Designing a minibinder for a bacterial zinc-finger protein

The target is a bacterial protein containing a transcription factor zinc-finger domain. Its site combines exposed strands with neighbouring loops and helices, and the binder has 80 residues.

Target sequence: MYYKWRQSPQLIQRYRMNCTSCDEPMIVLEVNEVEVDYCLECGGIWLDSGELGILLGDESKVKHVLKEAIPAPKKTETYRKCPICLKKMEEIEIGKDKKIFIDRCRNSHGLWFDRGELRNFAEFMDHGEGSKVVKLLKEMFGE

Starting binder: MRLRVYTPRSRGRPPAYATIDMDDDGVSVTTRPDDDDPDAGVSIEVEELPDADDGGTYYVFTIHFADYPDKPLVLRIRRQ

Co-folded model of the target and the binder:
């Protein structure tokens, strides 16, 4: 199966995905060939399954941390849907003292991070010193 | 390291994009318009500031998307 090009004089026939939080179209920020979908409106981030470990340079540790994640204790008012399969995602909790909350597709399509949560996850993985990519993510999405 | 920024139009089609390449020697920015839509594009303004703490450099990139003219993306990256 191969991909086919669409020709349209001016339009936006499709975007890869819309923000699951605010429904605005997302842009792609590619960091060392890892595609990060980013919402210009709210700052939320989508990563396809497996990309988080590649982005942070430690696939086995990321997989372990996500496997040990527990269900978040309480959803607020609404839930987010996976932008690929459109089904309700599960909110998971990571960390002990500083909690990190991530939405995970139940069909393993990917992970959603609210503004700031990818940086917080990178800090959790890094423990104060780390790869240049972790430092970059903290600086790019800081403040 | 390399950053690339774009707005996808359709799967597999190369969109207009901008590329930021950074290493110990500095930063370079390259932009490329969309072949099928000359009005679709990504442009980058860069400001280089001294980092007061260690004498290094600090870059502020302001990225403009033709499709979203009111929503620039600002990235702040310390060299090295």
């Amino acid at each position: 199966m191969y991909y086919k090009w669409r020709q349209s004089p001016q339009l936006i026939q499709r975007y890869r995905m819309n923000c699951t939080s605010c429904d605005e179209p997302m842009i792609v920020l590619e960091v060392n060939e890892v595609e990060v979908d980013y919402c210009l409106e709210c700052g939320g981030i989508w990563l396809d399954s497996g990309e988080l470990g590649i982005l942070l340079g430690d696939e086995s540790k990321v997989k372990h941390v996500l496997k040990e994640a527990i269900p978040a204790p309480k959803k607020t008012e609404t839930y987010r849907k996976c932008p690929i399969c459109l089904k309700k995602m599960e909110e998971i909790e990571i960390g002990k003292d500083k909690k990190i909350f991530i939405d995970r597709c139940r069909n393993s399509h990917g992970l959603w991070f609210d503004r700031g949560e990818l940086r917080n996850f990178a800090e959790f993985m890094d423990h104060g010193e780390g790869s240049k990519v972790v430092k970059l993510l903290k600086e790019m999405f800081g403040e | 390291m390399r950053l690339r920024v774009y707005t996808p139009r359709s799967r597999g089609r190369p969109p207009a994009y901008a590329t930021i390449d950074m290493d110990d020697d500095g930063v370079s920015v390259t932009t490329r318009p969309d072949d099928d839509d000359p009005d679709a594009g990504v442009s980058i303004e860069v400001e280089e500031l001294p980092d007061a703490d260690d004498g290094g450099t600090y870059y502020v990139f302001t990225i403009h998307f033709a499709d979203y003219p009111d929503k620039p993306l600002v990235l702040r990256i310390r060299r090295q």

All structures and effects on binding here are a prediction model's estimates, not measurements. Each step makes substitutions in the parent sequence, the best binder so far, and only an improvement replaces it. Substitutions always refer to the binder.

1. Q: Binder F65 rests against target I27 and L40, R11 grazes target R14, and R13 has no lasting partner. What's the verdict on R11P+R13V+F65T? A: Unfavourable, with weaker predicted binding. The binder shifts, and T65 only brushes I27, while positions 11 and 13 contribute as little as before. A small polar threonine probably covers this hydrophobic patch poorly, though its effect is not isolated.

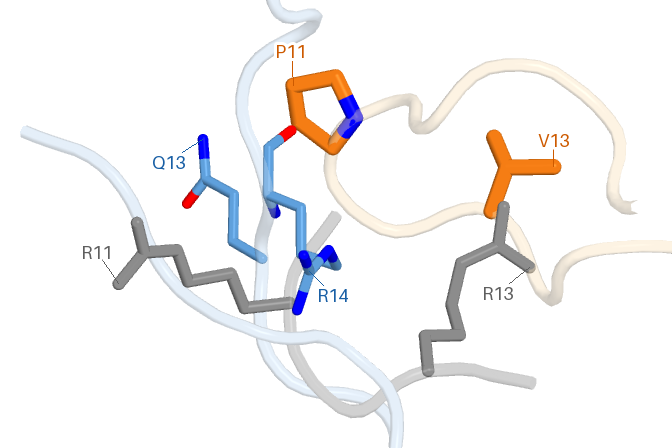
R11P and R13V near target Q13 and R14, with the old binder overlaid on the new pose (old side chains gray, new ones orange, target residues blue). These views use one predicted model apiece and draw its polar contacts as dashes; the discussion ignores those that don't recur across predictions.

2. Q: Binder R2 makes backbone hydrogen bonds with target N32, L3 lies against target V31, and R13 is free. Does R2N+L3R+R13G weaken the interaction? A: Yes, it is predicted to weaken greatly. No reliable placement emerges, so new contacts cannot be read. One plausible cause is that arginine brings a charge where leucine met a nonpolar valine.

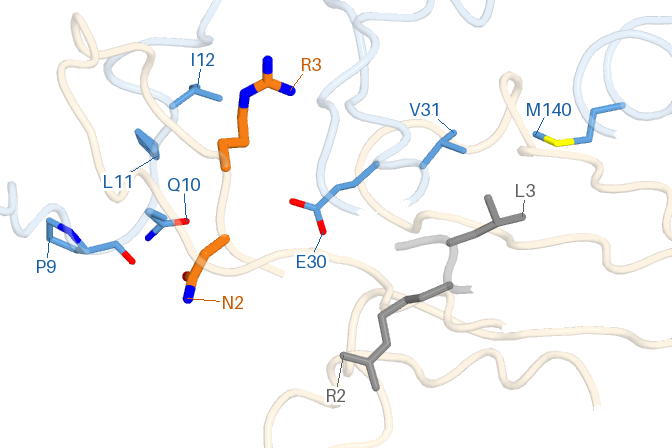
L3R and R2N overlaid on the earlier pose, near target P9 to I12, E30, V31 and M140.

3. Q: Binder L73 touches target Y38, and R11 grazes target R14. Suppose R11P+L73F were present. Would the binder become poorer? A: No, it is predicted to be better, and this becomes the parent sequence. In a shifted pose, F73 reaches target I27, L29, Y38 and L40, while P11 only skims the target. The larger ring probably fills this hydrophobic patch more completely, although the substitutions are not tested separately.

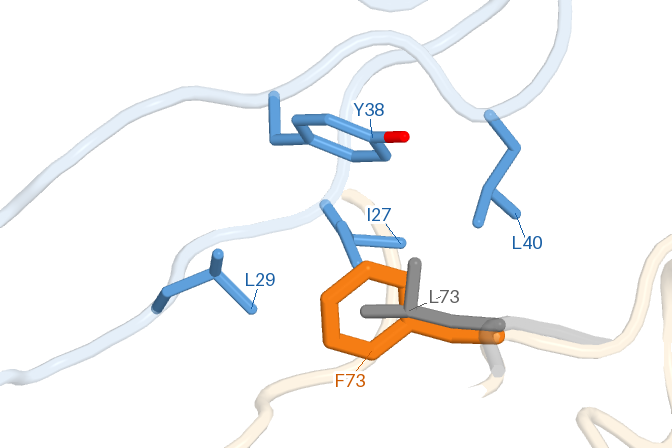
L73F among target I27, L29, Y38 and L40.

4. Q: Binder R2 pairs its backbone with target N32, F65 covers target I27 and L40, and L75 meets target M140. Does R2T+F65Y+L75S make a better or a worse binder? A: A much worse one, by prediction. The binder moves, and T2 and Y65 keep those contacts, but S75 hardly reaches M140. Losing leucine's nonpolar bulk beside the methionine is a likely contributor.

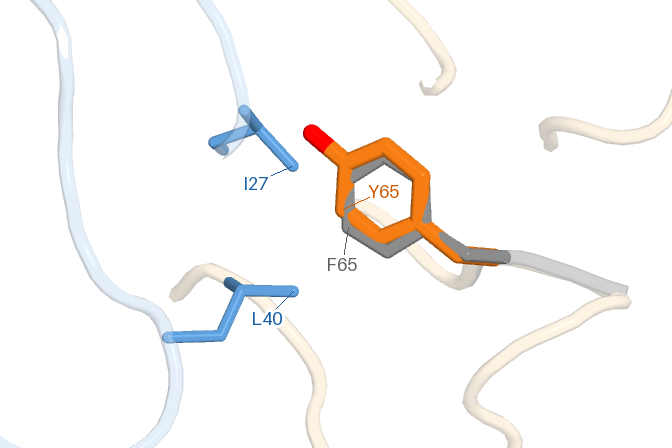
F65Y beside target I27 and L40.

5. Q: Binder P8 sits against target P25, M26 and I27, and L75 against M140. Binder R9 touches target Y15 and V28 and forms a salt bridge with D37. What's the verdict on P8H+R9V+L75F? A: Unfavourable: predicted binding falls. In the altered pose, H8 turns to target R16 and M17, V9 has no stable partner, and F75 still meets M140. Valine has neither arginine's reach nor its charge, which may explain the loss.

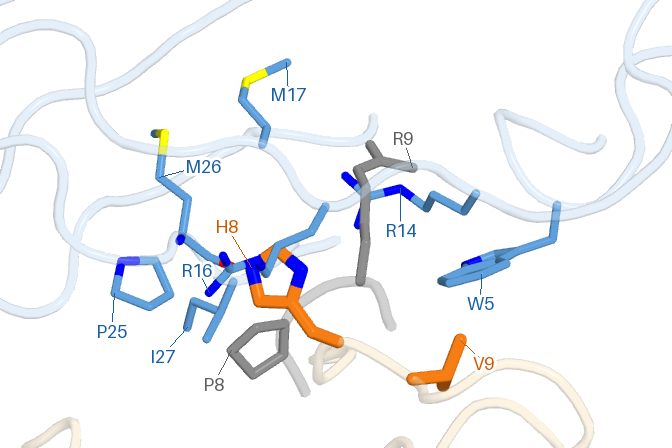
P8H and R9V near target W5, R14, R16, M17 and P25 to I27.

6. Q: Binder P8 lies along target P25 to I27, and R76 brushes target E139 and M140. Does P8E+R76H weaken the interaction? A: No, the modelled interaction is essentially unaffected, and the parent sequence stays. E8 forms a salt bridge with target R16, H76 remains peripheral, and binder R9 finds target D48 as the pose adjusts. New polar contacts may offset the lost proline packing.

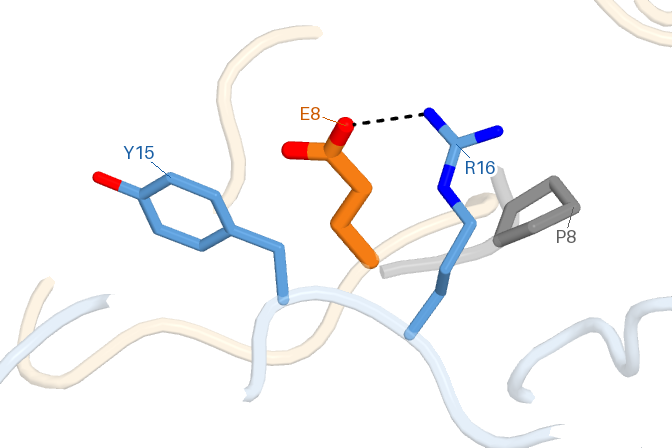
P8E near target Y15 and R16, with the old binder overlaid on the new pose.

7. Q: Binder R2 pairs with the backbone of target N32, while R13 and P72 lightly touch target I12 and L40, respectively. Suppose R2A+R13F+P72E were present. Would the binder become poorer? A: Yes, far poorer in the prediction. A2 loses the pairing, F13 finds no partner, and E72 stays marginal. Binder L3 and P8 also lose packing as the binder moves, suggesting a wider disturbance of the first strand and its loop.

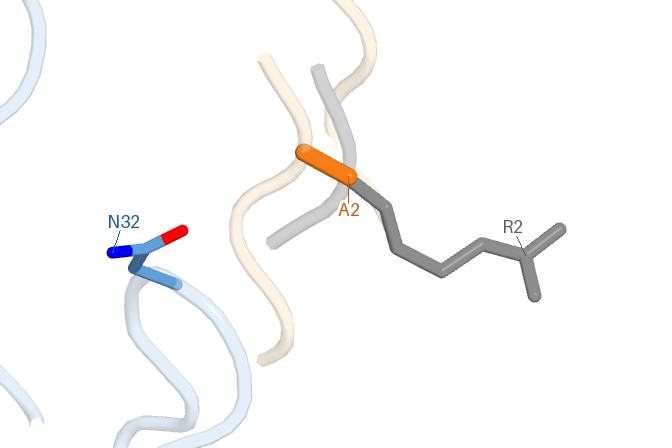
R2A near target N32.

8. Q: Binder R4 holds target E30 through backbone pairing, packing and a salt bridge. Binder S10 is free, and Y68 touches target P25. Is R4F+S10D+Y68W a change for better or worse? A: Much worse, as modelled. D10 gains a salt bridge with target R16 and W68 adds target L40. However, F4 cannot pair with E30's charge, and binder R9 loses target D37 in the shifted pose. Those lost salt bridges probably outweigh the gains.

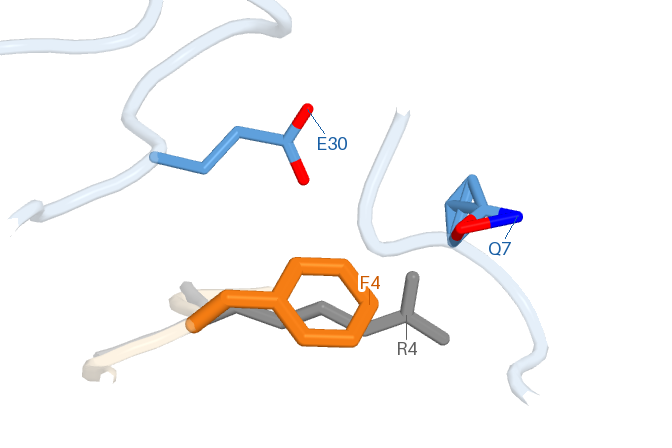
R4F beside target Q7 and E30.

9. Q: Binder R9 contacts target Y15, V28 and D37, Y68 touches target P25, and L75 meets target M140. What's the verdict on R9G+Y68F+L75K? A: Strongly unfavourable for predicted binding. The binder repositions and G9 loses its contacts, while F68 adds target L40 and K75 hydrogen-bonds to M140's backbone. Removing the arginine and placing a charge beside methionine could both be costly.

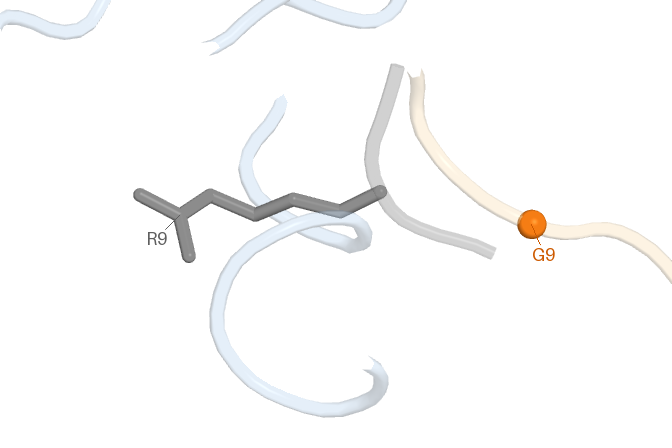
R9G, with the old binder overlaid on the new pose and no target residue near enough to draw.

10. Q: Binder R4 and K71 form salt bridges with target E30 and E41, respectively; K71 also touches target L40, and L75 meets M140. Does R4F+K71Q+L75F weaken the interaction? A: Yes, the computed interaction is much weaker. All three new residues keep their packing in a shifted pose, but both salt bridges vanish. This suggests that the acidic surface needs positive partners as well as shape fit.

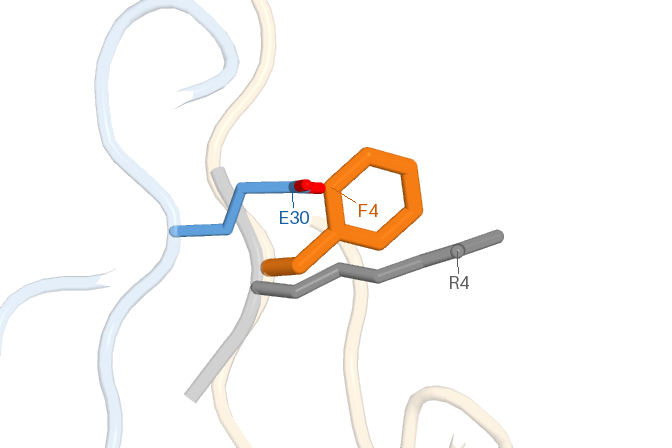
R4F beside target E30.

11. Q: Binder Y6 pairs with and rests on target V28, and hydrogen-bonds to target R6 and E30. Binder F73 covers target I27, L29, Y38 and L40. Suppose Y6E+F73H were present. Would the binder become poorer? A: Yes, it is expected to be far poorer. The binder shifts, E6 keeps only V28, and H73 loses I27 and L29 despite a new hydrogen bond to target M140's backbone. Glutamate may be repelled by E30, and histidine is probably too polar for its patch.

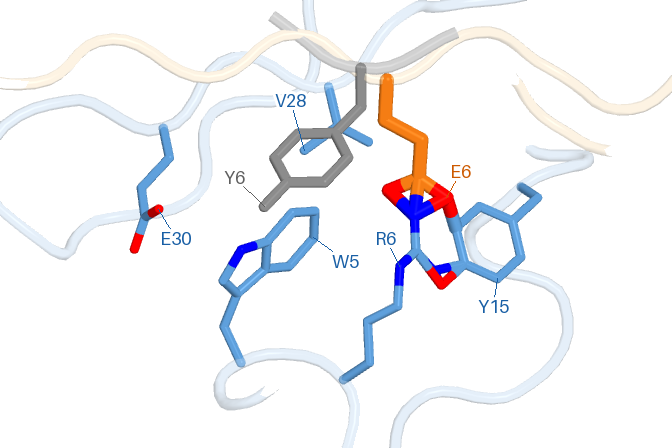
Y6E among target W5, R6, Y15, V28 and E30.

12. Q: Binder R4, R9 and K71 form salt bridges with target E30, D37 and E41, respectively. Would you judge R4T+R9M+K71E to give a better or a worse binder? A: A far worse one, according to the model. All three bridges disappear and the pose changes. T4 keeps only backbone pairing, M9 moves to target Q13, and E71 puts a negative charge near E41. Lost charge complementarity is the likely cause.

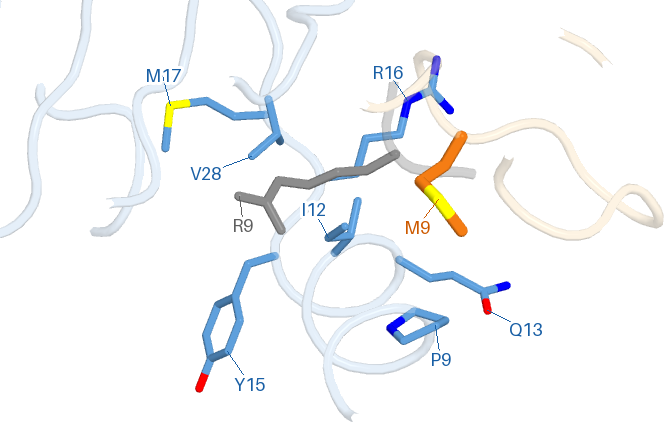
R9M near target P9, I12, Q13, Y15, R16, M17 and V28.

13. Q: Binder R4 forms a salt bridge with target E30, P11 skims target I12 and Q13, and F73 covers the patch around target Y38. What's the verdict on R4H+P11E+F73W? A: Unfavourable, with much weaker predicted binding. H4 offers E30 a hydrogen bond in place of the bridge, E11 has no partner, and W73 trades target I27 for M140 as the binder shifts. Histidine is mostly uncharged, and tryptophan may be too bulky here.

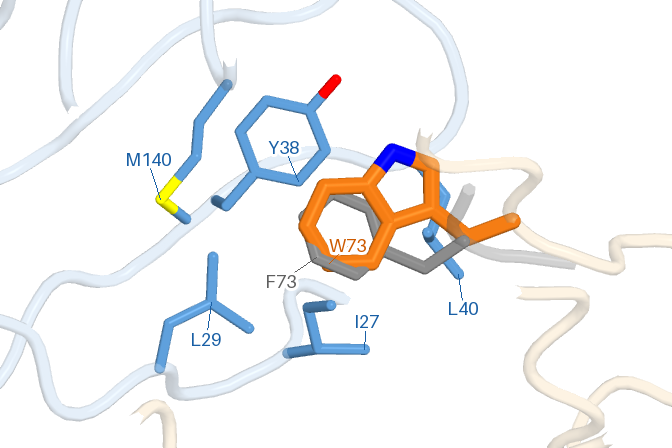
F73W among target I27, L29, Y38, L40 and M140.

14. Q: Binder loop residues T7, S10 and P14 have no consistent contact with the target. Does T7P+S10E+P14T weaken the interaction? A: No, the predicted interaction tightens, giving a new parent sequence. E10 forms a salt bridge with target R16, P7 brushes target I27 and V28, and T14 grazes target Q13. The bridge may help, and proline may stiffen the loop. D10 made the same bridge in step 8, so that contact alone does not ensure a gain.

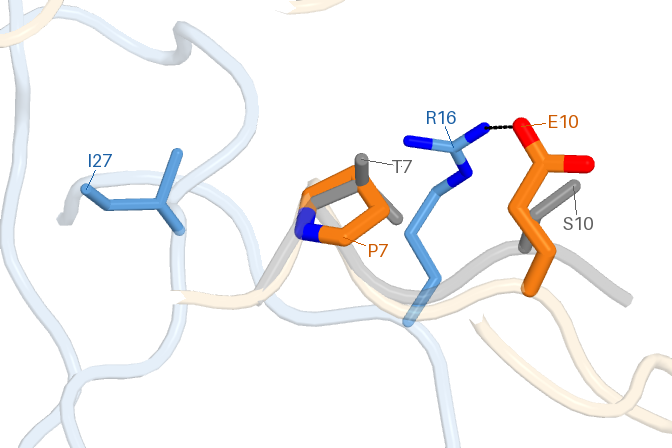
S10E and T7P near target R16 and I27.

15. Q: Binder T14 grazes target Q13, K71 forms a salt bridge with target E41, and I77 rests against target L136. Suppose T14P+K71R+I77L were present. Would the binder become poorer? A: Yes, a poorer one is predicted. R71 keeps the bridge and adds packing, but P14 loses contact and L77 only skims L136. Binder L3 also leaves target V31. Looser hydrophobic packing may outweigh what arginine adds.

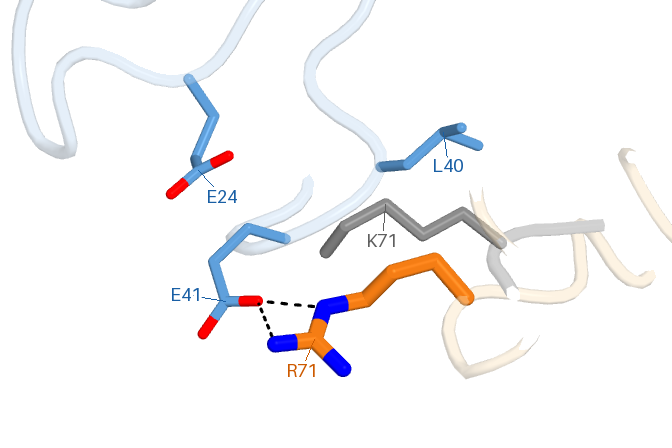
K71R near target E24, L40 and E41.

16. Q: Binder M1 touches target L136, and S28 is free. Binder Y6 contacts target P9, I12 and V28 and hydrogen-bonds to E30. Does M1Q+Y6F+S28E make a better or a worse binder? A: A better one by prediction, and it becomes the parent sequence. Q1 keeps L136, F6 retains only its V28 packing and pairing, and E28 stays free. Binder R2 loses its backbone pairing with target N32. The contacts do not explain the gain, but the tyrosine hydroxyl appears dispensable.

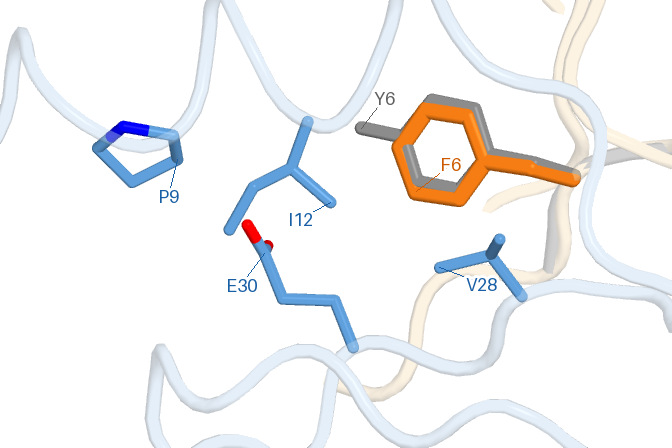
Y6F near target P9, I12, V28 and E30.

17. Q: Binder F6 pairs with and rests on target V28, while P7 brushes target I27 and V28. What's the verdict on F6L+P7A? A: Unfavourable: modelled binding weakens. L6 keeps the V28 contacts, A7 loses touch, and binder Q1 leaves target L136. A smaller side chain at 6 or a more flexible loop could be responsible.

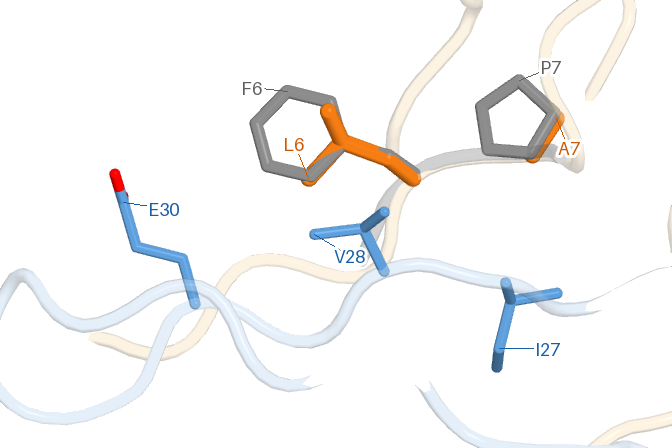
F6L and P7A near target I27, V28 and E30.

The best design comes from step 16 and carries R11P+L73F, T7P+S10E+P14T and M1Q+Y6F+S28E. It is predicted to bind far better than the starting binder, with a confidently modelled interface.

Final binder: QRLRVFPPREPGRTPAYATIDMDDDGVEVTTRPDDDDPDAGVSIEVEELPDADDGGTYYVFTIHFADYPDKPFVLRIRRQ

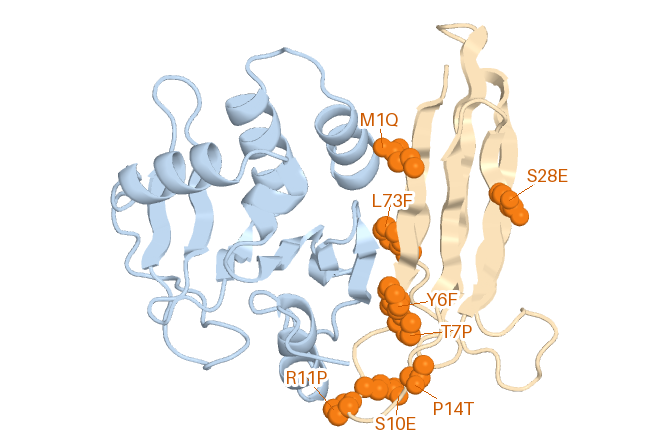
The final complex, with the target pale blue, the binder pale orange and side chains that differ from the start as orange spheres.

Because substitutions are made in groups, preferences at single positions remain inferences. The predictions favour a binder strand whose backbone pairs with target E30 and V28 through positions 4 and 6, with an aromatic ring at 6. They favour phenylalanine at binder 73 against target I27, L29, Y38 and L40, supported by F65. Binder L3 and L75 supply nonpolar cover for target M140.

Around this core, the predictions favour complementary charges: binder R4 for target E30, R9 for E35 and D37, and K71 for E24 and E41. The binder loop does well with prolines at 7, 8 and 11, and accepts glutamate at 10. They argue against removing the positive charges, putting polar or charged residues at 3, 65 or 75, and using histidine or tryptophan at 73.